Student: The target is a bacterial VRR-NUC domain-containing protein: MEKKVERYLVNRVERMGGLCVKFPPLFFAGFPDRIVLLPGARIIFVETKDKGKKPTVLQVRIHGKLKGMGFRVEVLDRKESIDEFMLTL
The starting minibinder is: MSEELKRDERKIRRDFARIFETLVRDEGKAELNTPEDREIFVSTHVGIIMPRLIEQARRREAAQ

A model of the two together, with the target as the first chain:
């Protein structure tokens, strides 16, 4: 479930000394739902999804704008993907 | 608040201001018809995000 995936991400990030903050809804449709903040003011955007679900067309468009500005954007839908993401940090 | 955290706060604030300005310009918000309204939107939403990030960072700094 998305809540379980989201909770797992938050726990993993916090254990490594980072912050995982929920982005307030309704700012921009399609904006990623989580902000991962790491030491050195490093920002990574994360969209959590239920297992096997994909981002919407609008989410993909907004993710593209963020990537074009130089930000990393991840779509994570399971614990295994989160574990792989954590290894890149 | 340490100087490192203050520097991080300024960078994060600047990054989000840039993000929101770009999205307002490129993706549009129909209700934002003037530069002033767009500026207020950006500053308001940065103001929503920044306290949450800074509070969490303060807690981690104090726990060290």
């Amino acid at each position: 479930m998305e809540k379980k995936v989201e909770r797992y991400l938050v726990n993993r990030v916090e254990r490594m000394g980072g912050l995982c903050v929920k982005f307030p809804p309704l700012f921009f449709a399609g904006f990623p739902d989580r902000i991962v903040l790491l030491p050195g003011a490093r920002i990574i955007f994360v969209e959590t999804k239920d297992k096997g679900k994909k981002p919407t067309v609008l989410q993909v468009r907004i993710h593209g704008k963020l990537k074009g500005m130089g930000f990393r954007v991840e779509v994570l839908d399971r614990k295994e993907s989160i574990d792989e993401f954590m290894l890149t940090l | 608040m340490s100087e490192e955290l203050k520097r991080d706060e300024r960078k994060i604030r600047r990054d989000f201001a840039r993000i929101f300005e770009t999205l307002v310009r490129d993706e549009g918000k129909a209700e934002l018809n003037t530069p002033e309204d767009r500026e207020i939107f950006v500053s308001t939403h940065v103001g929503i995000i920044m306290p949450r990030l800074i509070e969490q960072a303060r807690r981690r700094e104090a726990a060290q």
How does it sit?

Tutor: Every structure and binding outcome here is computed rather than measured. Two binder helices cover a largely hydrophobic surface. On the first, Phe16 meets target Ile35, Ile43 and Phe45, while Ile19 nestles among target Phe31, Phe45, Leu66, Met69 and Phe71. Binder Asp26 and Glu27 form salt bridges with target Lys65 and Arg61, respectively. The second helix runs from target Phe28 towards Leu19.

Student: How does changing binder leucine 23 to glutamine and arginine 52 to tyrosine rank?

Tutor: About level in predicted binding, so the start remains the incumbent, our best so far. Gln23 keeps target Phe28 but loses Phe31 and Lys65, while Tyr52 adds target Leu19. These changes may offset each other.

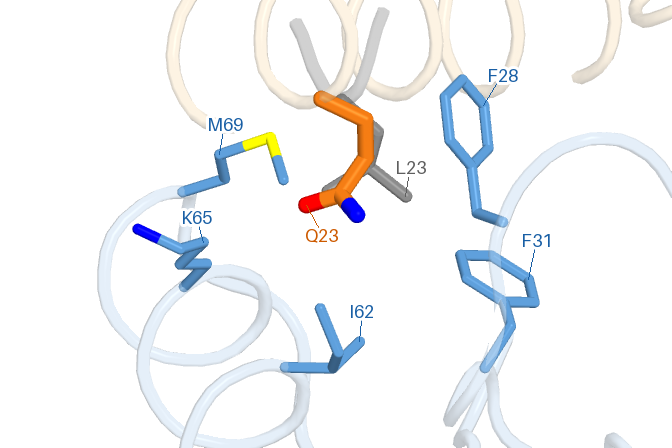
Leucine 23 (gray) to glutamine (orange), with target Phe28, Phe31 and Lys65 in blue. Only one of the repeated predictions is pictured each time, with dashes for its possible hydrogen bonds; the text goes by what most predictions agree on, which may be fewer bonds.

Student: Is arginine 52 to tryptophan with leucine 53 to methionine a gain, a loss or neutral?

Tutor: A large predicted gain, making it the incumbent. Both second-helix positions leave target Val21: Trp52 lies against target Gly18, Leu19 and Leu37, and Met53 keeps target Leu37. The binder shifts, bringing its Asp37 and Ile40 onto target Phe27. Extra hydrophobic burial may help, but neither substitution can take sole credit.

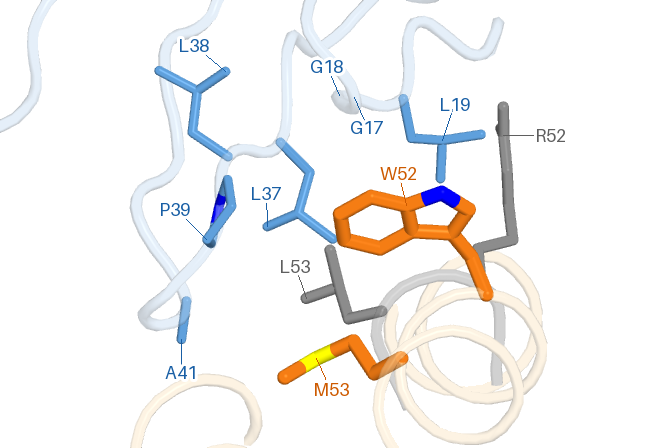
Arginine 52 to tryptophan and leucine 53 to methionine near target Leu19 and Leu37, with the old binder overlaid on the new pose.

Student: What is the effect of phenylalanine 16 to valine with histidine 45 to leucine?

Tutor: Unfavourable: modelled binding suffers. Val16 loses target Phe23, Ile43 and Phe45, probably because it lacks the ring's reach. Leu45 touches target Phe23 as histidine does.

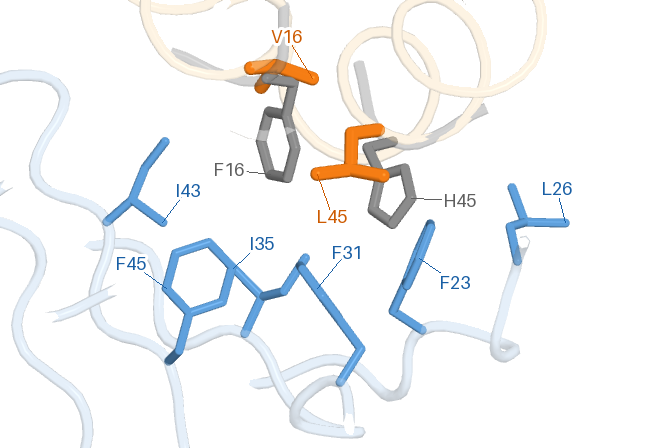
Phenylalanine 16 to valine and histidine 45 to leucine, with target Phe23, Ile43 and Phe45.

Student: Does valine 24 to alanine with histidine 45 to arginine make a weaker or stronger partner?

Tutor: Far weaker, by prediction. Ala24 loses target Phe28, Arg45 moves from target Phe23 to Phe27, and the binder shifts. Removing nonpolar bulk while adding charge may suit this aromatic loop poorly.

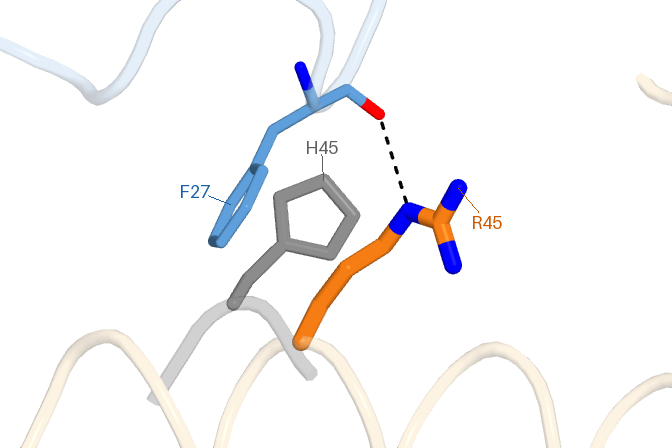
Histidine 45 to arginine beside target Phe27, with the old binder overlaid on the new pose.

Student: Where does phenylalanine 16 to isoleucine with isoleucine 19 to tryptophan rank?

Tutor: Far below the incumbent in predicted binding. Both original residues pack around target Phe45. The variant cannot be placed reliably, so a gap at 16 and crowding at 19 are only guesses.

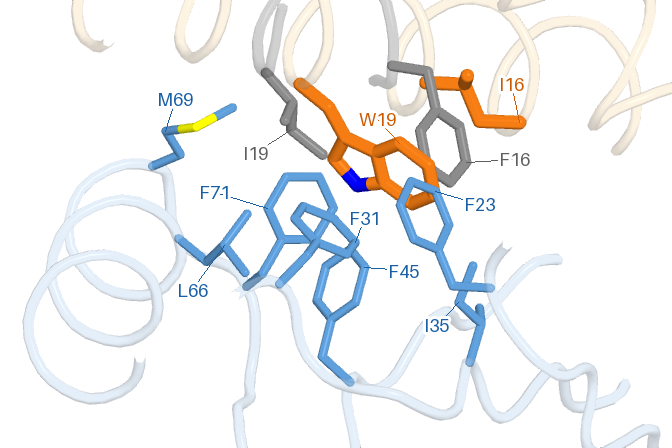
Phenylalanine 16 to isoleucine and isoleucine 19 to tryptophan, with target Phe31, Phe45 and Leu66.

Student: How would you label aspartate 15 to glutamate with isoleucine 40 to glutamine?

Tutor: A predicted loss. Position 15 still touches target Phe71, and position 40 target Phe27, so the contacts leave this unexplained.

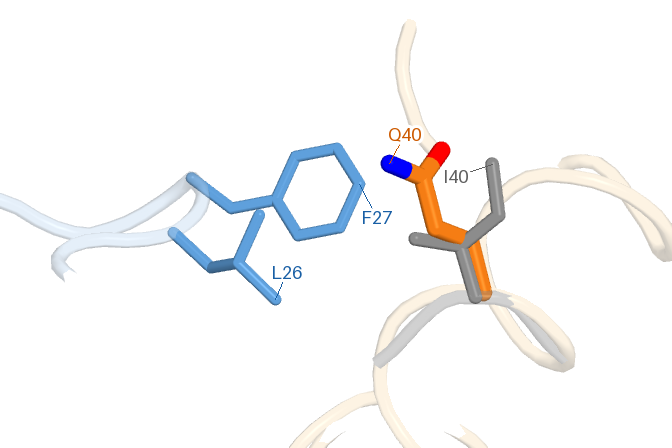
Isoleucine 40 to glutamine beside target Leu26 and Phe27.

Student: What effect does arginine 18 to valine with isoleucine 40 to arginine have?

Tutor: Neutral: computed binding is about the same. Val18 gives up target Phe71 and only grazes Met69, while Arg40 keeps target Phe27, perhaps through its nonpolar stem.

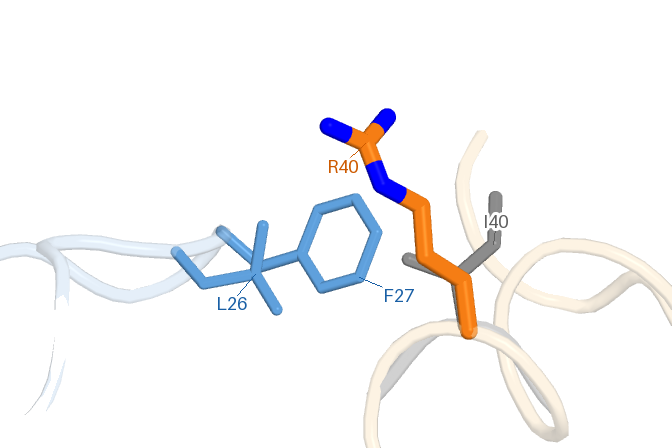
Isoleucine 40 to arginine beside target Leu26 and Phe27.

Student: Is the variant with aspartate 37 to serine and methionine 53 to leucine weaker or stronger?

Tutor: Stronger, the prediction suggests, and it becomes the incumbent. Ser37 keeps target Phe27, the restored Leu53 keeps target Leu37, and binder Trp52 adds target Pro39. Removing a charge beside an aromatic ring may help, though the two effects are not separated.

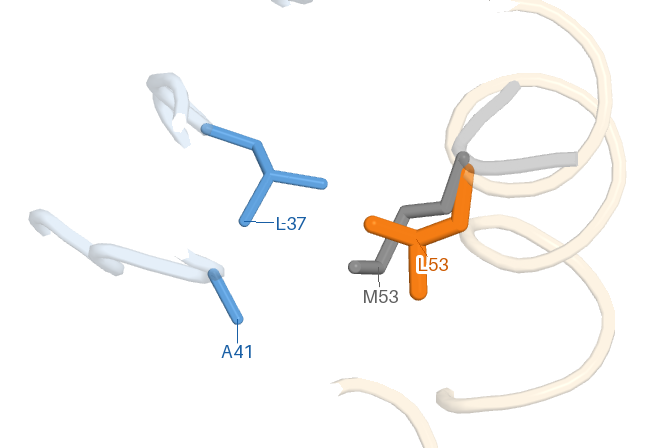
Methionine 53 to leucine, with target Leu37 and Ala41.

Student: How does phenylalanine 16 to proline with glutamate 27 to arginine rank?

Tutor: Far below the incumbent in modelled binding, with no dependable placement. Proline removes the ring and probably disturbs the first helix, while arginine may repel target Arg61, which glutamate attracts.

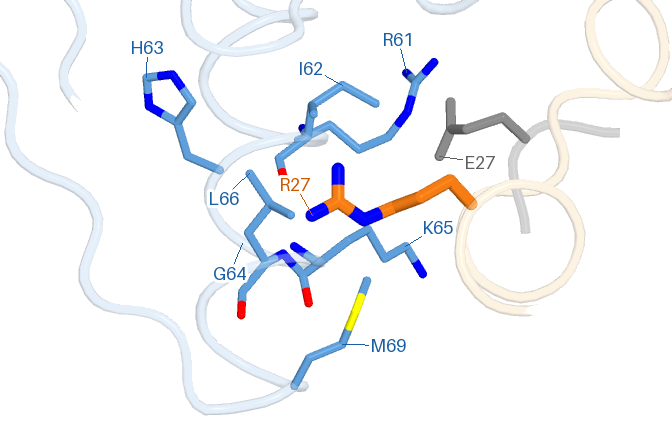
Glutamate 27 to arginine near target Arg61, Ile62 and Lys65, with the variant overlaid on the earlier pose.

Student: Gain, loss or neutral for valine 24 to leucine with isoleucine 49 to phenylalanine?

Tutor: Neutral, as computed. Phe49 keeps target Ile35 and Leu37 and adds Val21 and Phe23, but Leu24 only brushes target Phe28, where valine packs. Touching more residues need not improve a design.

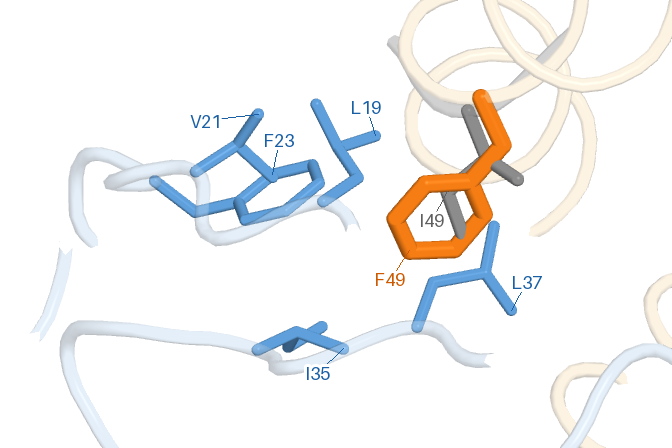
Isoleucine 49 to phenylalanine among target Val21, Phe23, Ile35 and Leu37.

Student: How would you characterise leucine 23 to isoleucine with isoleucine 48 to leucine?

Tutor: Predicted binding is essentially unaltered. Ile23 trades target Lys65 for Ile62, keeping Phe28 and Phe31. Leu48 retains target Phe23 but loses Val21 and Pro24. Preserving size and hydrophobicity may be enough here.

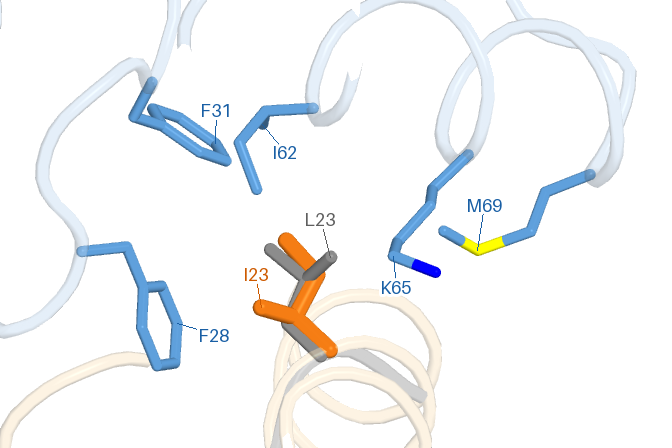
Leucine 23 to isoleucine, with target Phe28, Phe31 and Ile62.

Student: Weaker or stronger with phenylalanine 16 to alanine and phenylalanine 20 to isoleucine?

Tutor: Much weaker, by prediction. Ala16 loses target Phe23, Ile43 and Phe45, while Ile20 loses target Phe27 and scarcely reaches Phe28. The smaller side chains probably leave hydrophobic surface uncovered.

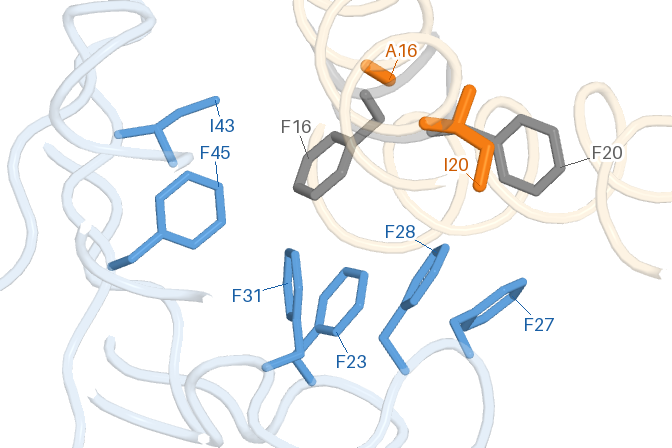
Phenylalanine 16 to alanine and phenylalanine 20 to isoleucine, with target Phe23, Phe27, Phe28 and Phe45.

Student: Where does valine 46 to threonine with tryptophan 52 to glutamate rank?

Tutor: Above the incumbent in predicted binding, so it takes over. Position 46 has no lasting target contact either way. Glu52 keeps target Leu19 and adds Val21, but loses Gly18 and Leu37 through Pro39. Elsewhere, binder Phe16 gains target Phe31, and binder Ile49 trades target Leu37 for Phe23. Repacking may contribute, but the contacts give no clear cause.

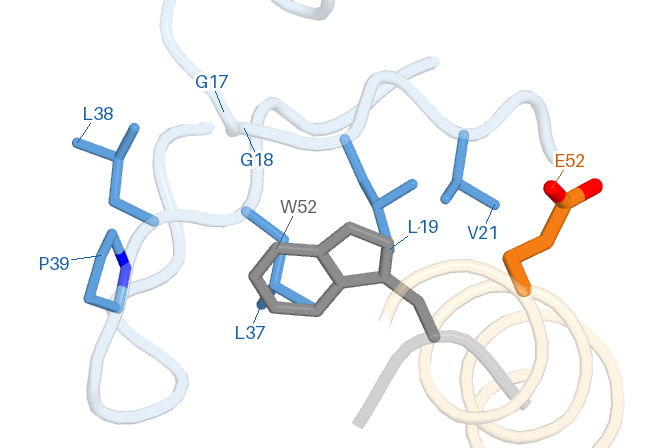
Tryptophan 52 to glutamate, with target Leu19, Val21 and Leu37.

Student: What label fits aspartate 15 to serine with phenylalanine 20 to aspartate?

Tutor: A large predicted loss. Ser15 keeps target Phe71 but loses Ile43, and Asp20 loses target Phe27 and Phe28. A short, charged side chain is probably a poor match for those rings.

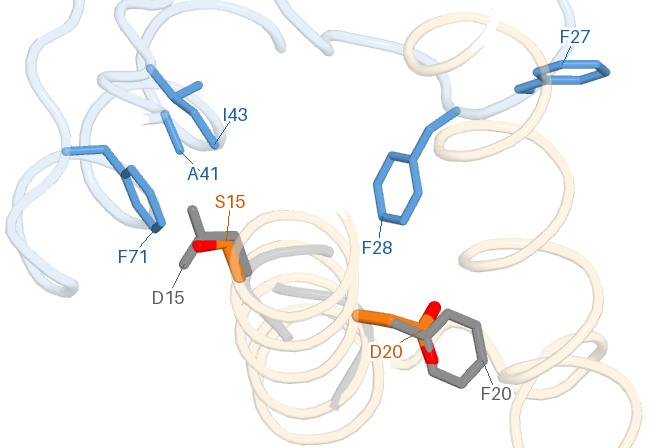
Aspartate 15 to serine and phenylalanine 20 to aspartate, with target Phe27, Phe28, Ile43 and Phe71.

Student: What does aspartate 26 to glutamate with histidine 45 to glutamine do?

Tutor: Expected binding hardly changes. Glu26 preserves the salt bridge to target Lys65, and Gln45 still meets target Phe23, so both seem to fill the old roles.

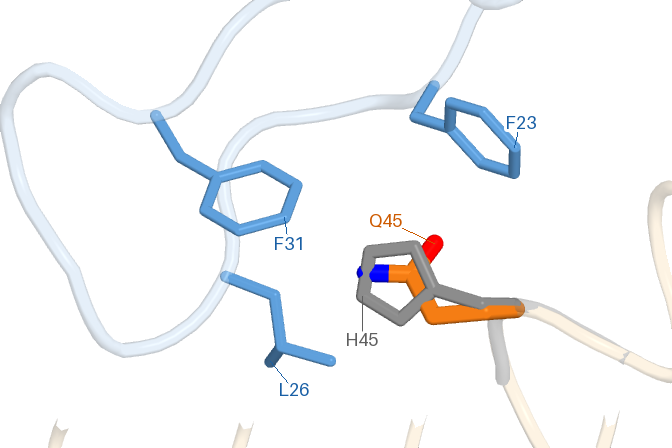
Histidine 45 to glutamine, with target Phe23, Leu26 and Phe31.

Student: Does isoleucine 19 to glycine with leucine 23 to lysine give a weaker or stronger partner?

Tutor: A far weaker one is predicted, and its position is uncertain. Glycine presumably empties the pocket around target Phe45 and Leu66 and loosens the helix, while lysine would bring charge near target Phe28 and Phe31.

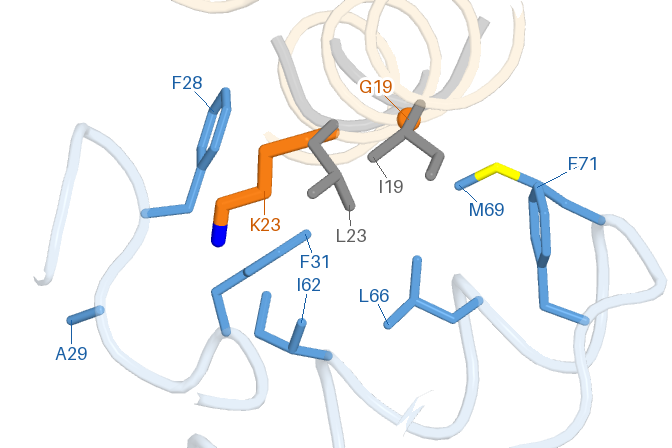
Isoleucine 19 to glycine and leucine 23 to lysine near target Phe28, Phe31 and Leu66, with the variant overlaid on the earlier pose.

Student: Which design is best overall?

Tutor: The one carrying aspartate 37 to serine, valine 46 to threonine and arginine 52 to glutamate, predicted to bind far better than the start: MSEELKRDERKIRRDFARIFETLVRDEGKAELNTPESREIFVSTHTGIIMPELIEQARRREAAQ

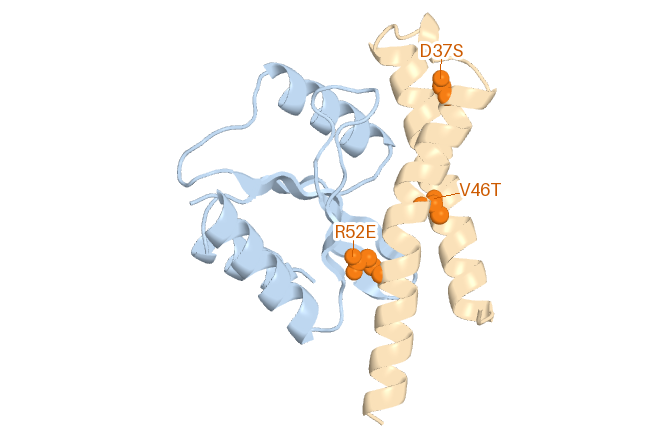
The final complex, with the target pale blue, the binder pale orange and side chains differing from the start as orange spheres.

Student: What does this target want from a binder?

Tutor: The predictions favour a hydrophobic face on the first helix: Phe16 and Ile19 around target Phe45, and Phe20 against target Phe27 and Phe28. Every variant altering one of these three fares worse, though always alongside another substitution. Leucine or isoleucine suits binder position 23, and acidic residues at 26 and 27 complement target Lys65 and Arg61.

On the second helix, the favoured design has serine at 37, threonine at 46 and glutamate at 52, with nonpolar residues at 40, 41, 48, 49 and 53 covering the target's aromatic loop and nearby strands. Position 52 needs no large ring. The predictions argue against shrinking 16, 19 or 20, putting a bulky ring at 19 or a charge at 20, pairing alanine at 24 with arginine at 45, and placing proline or glycine in the first helix's binding face.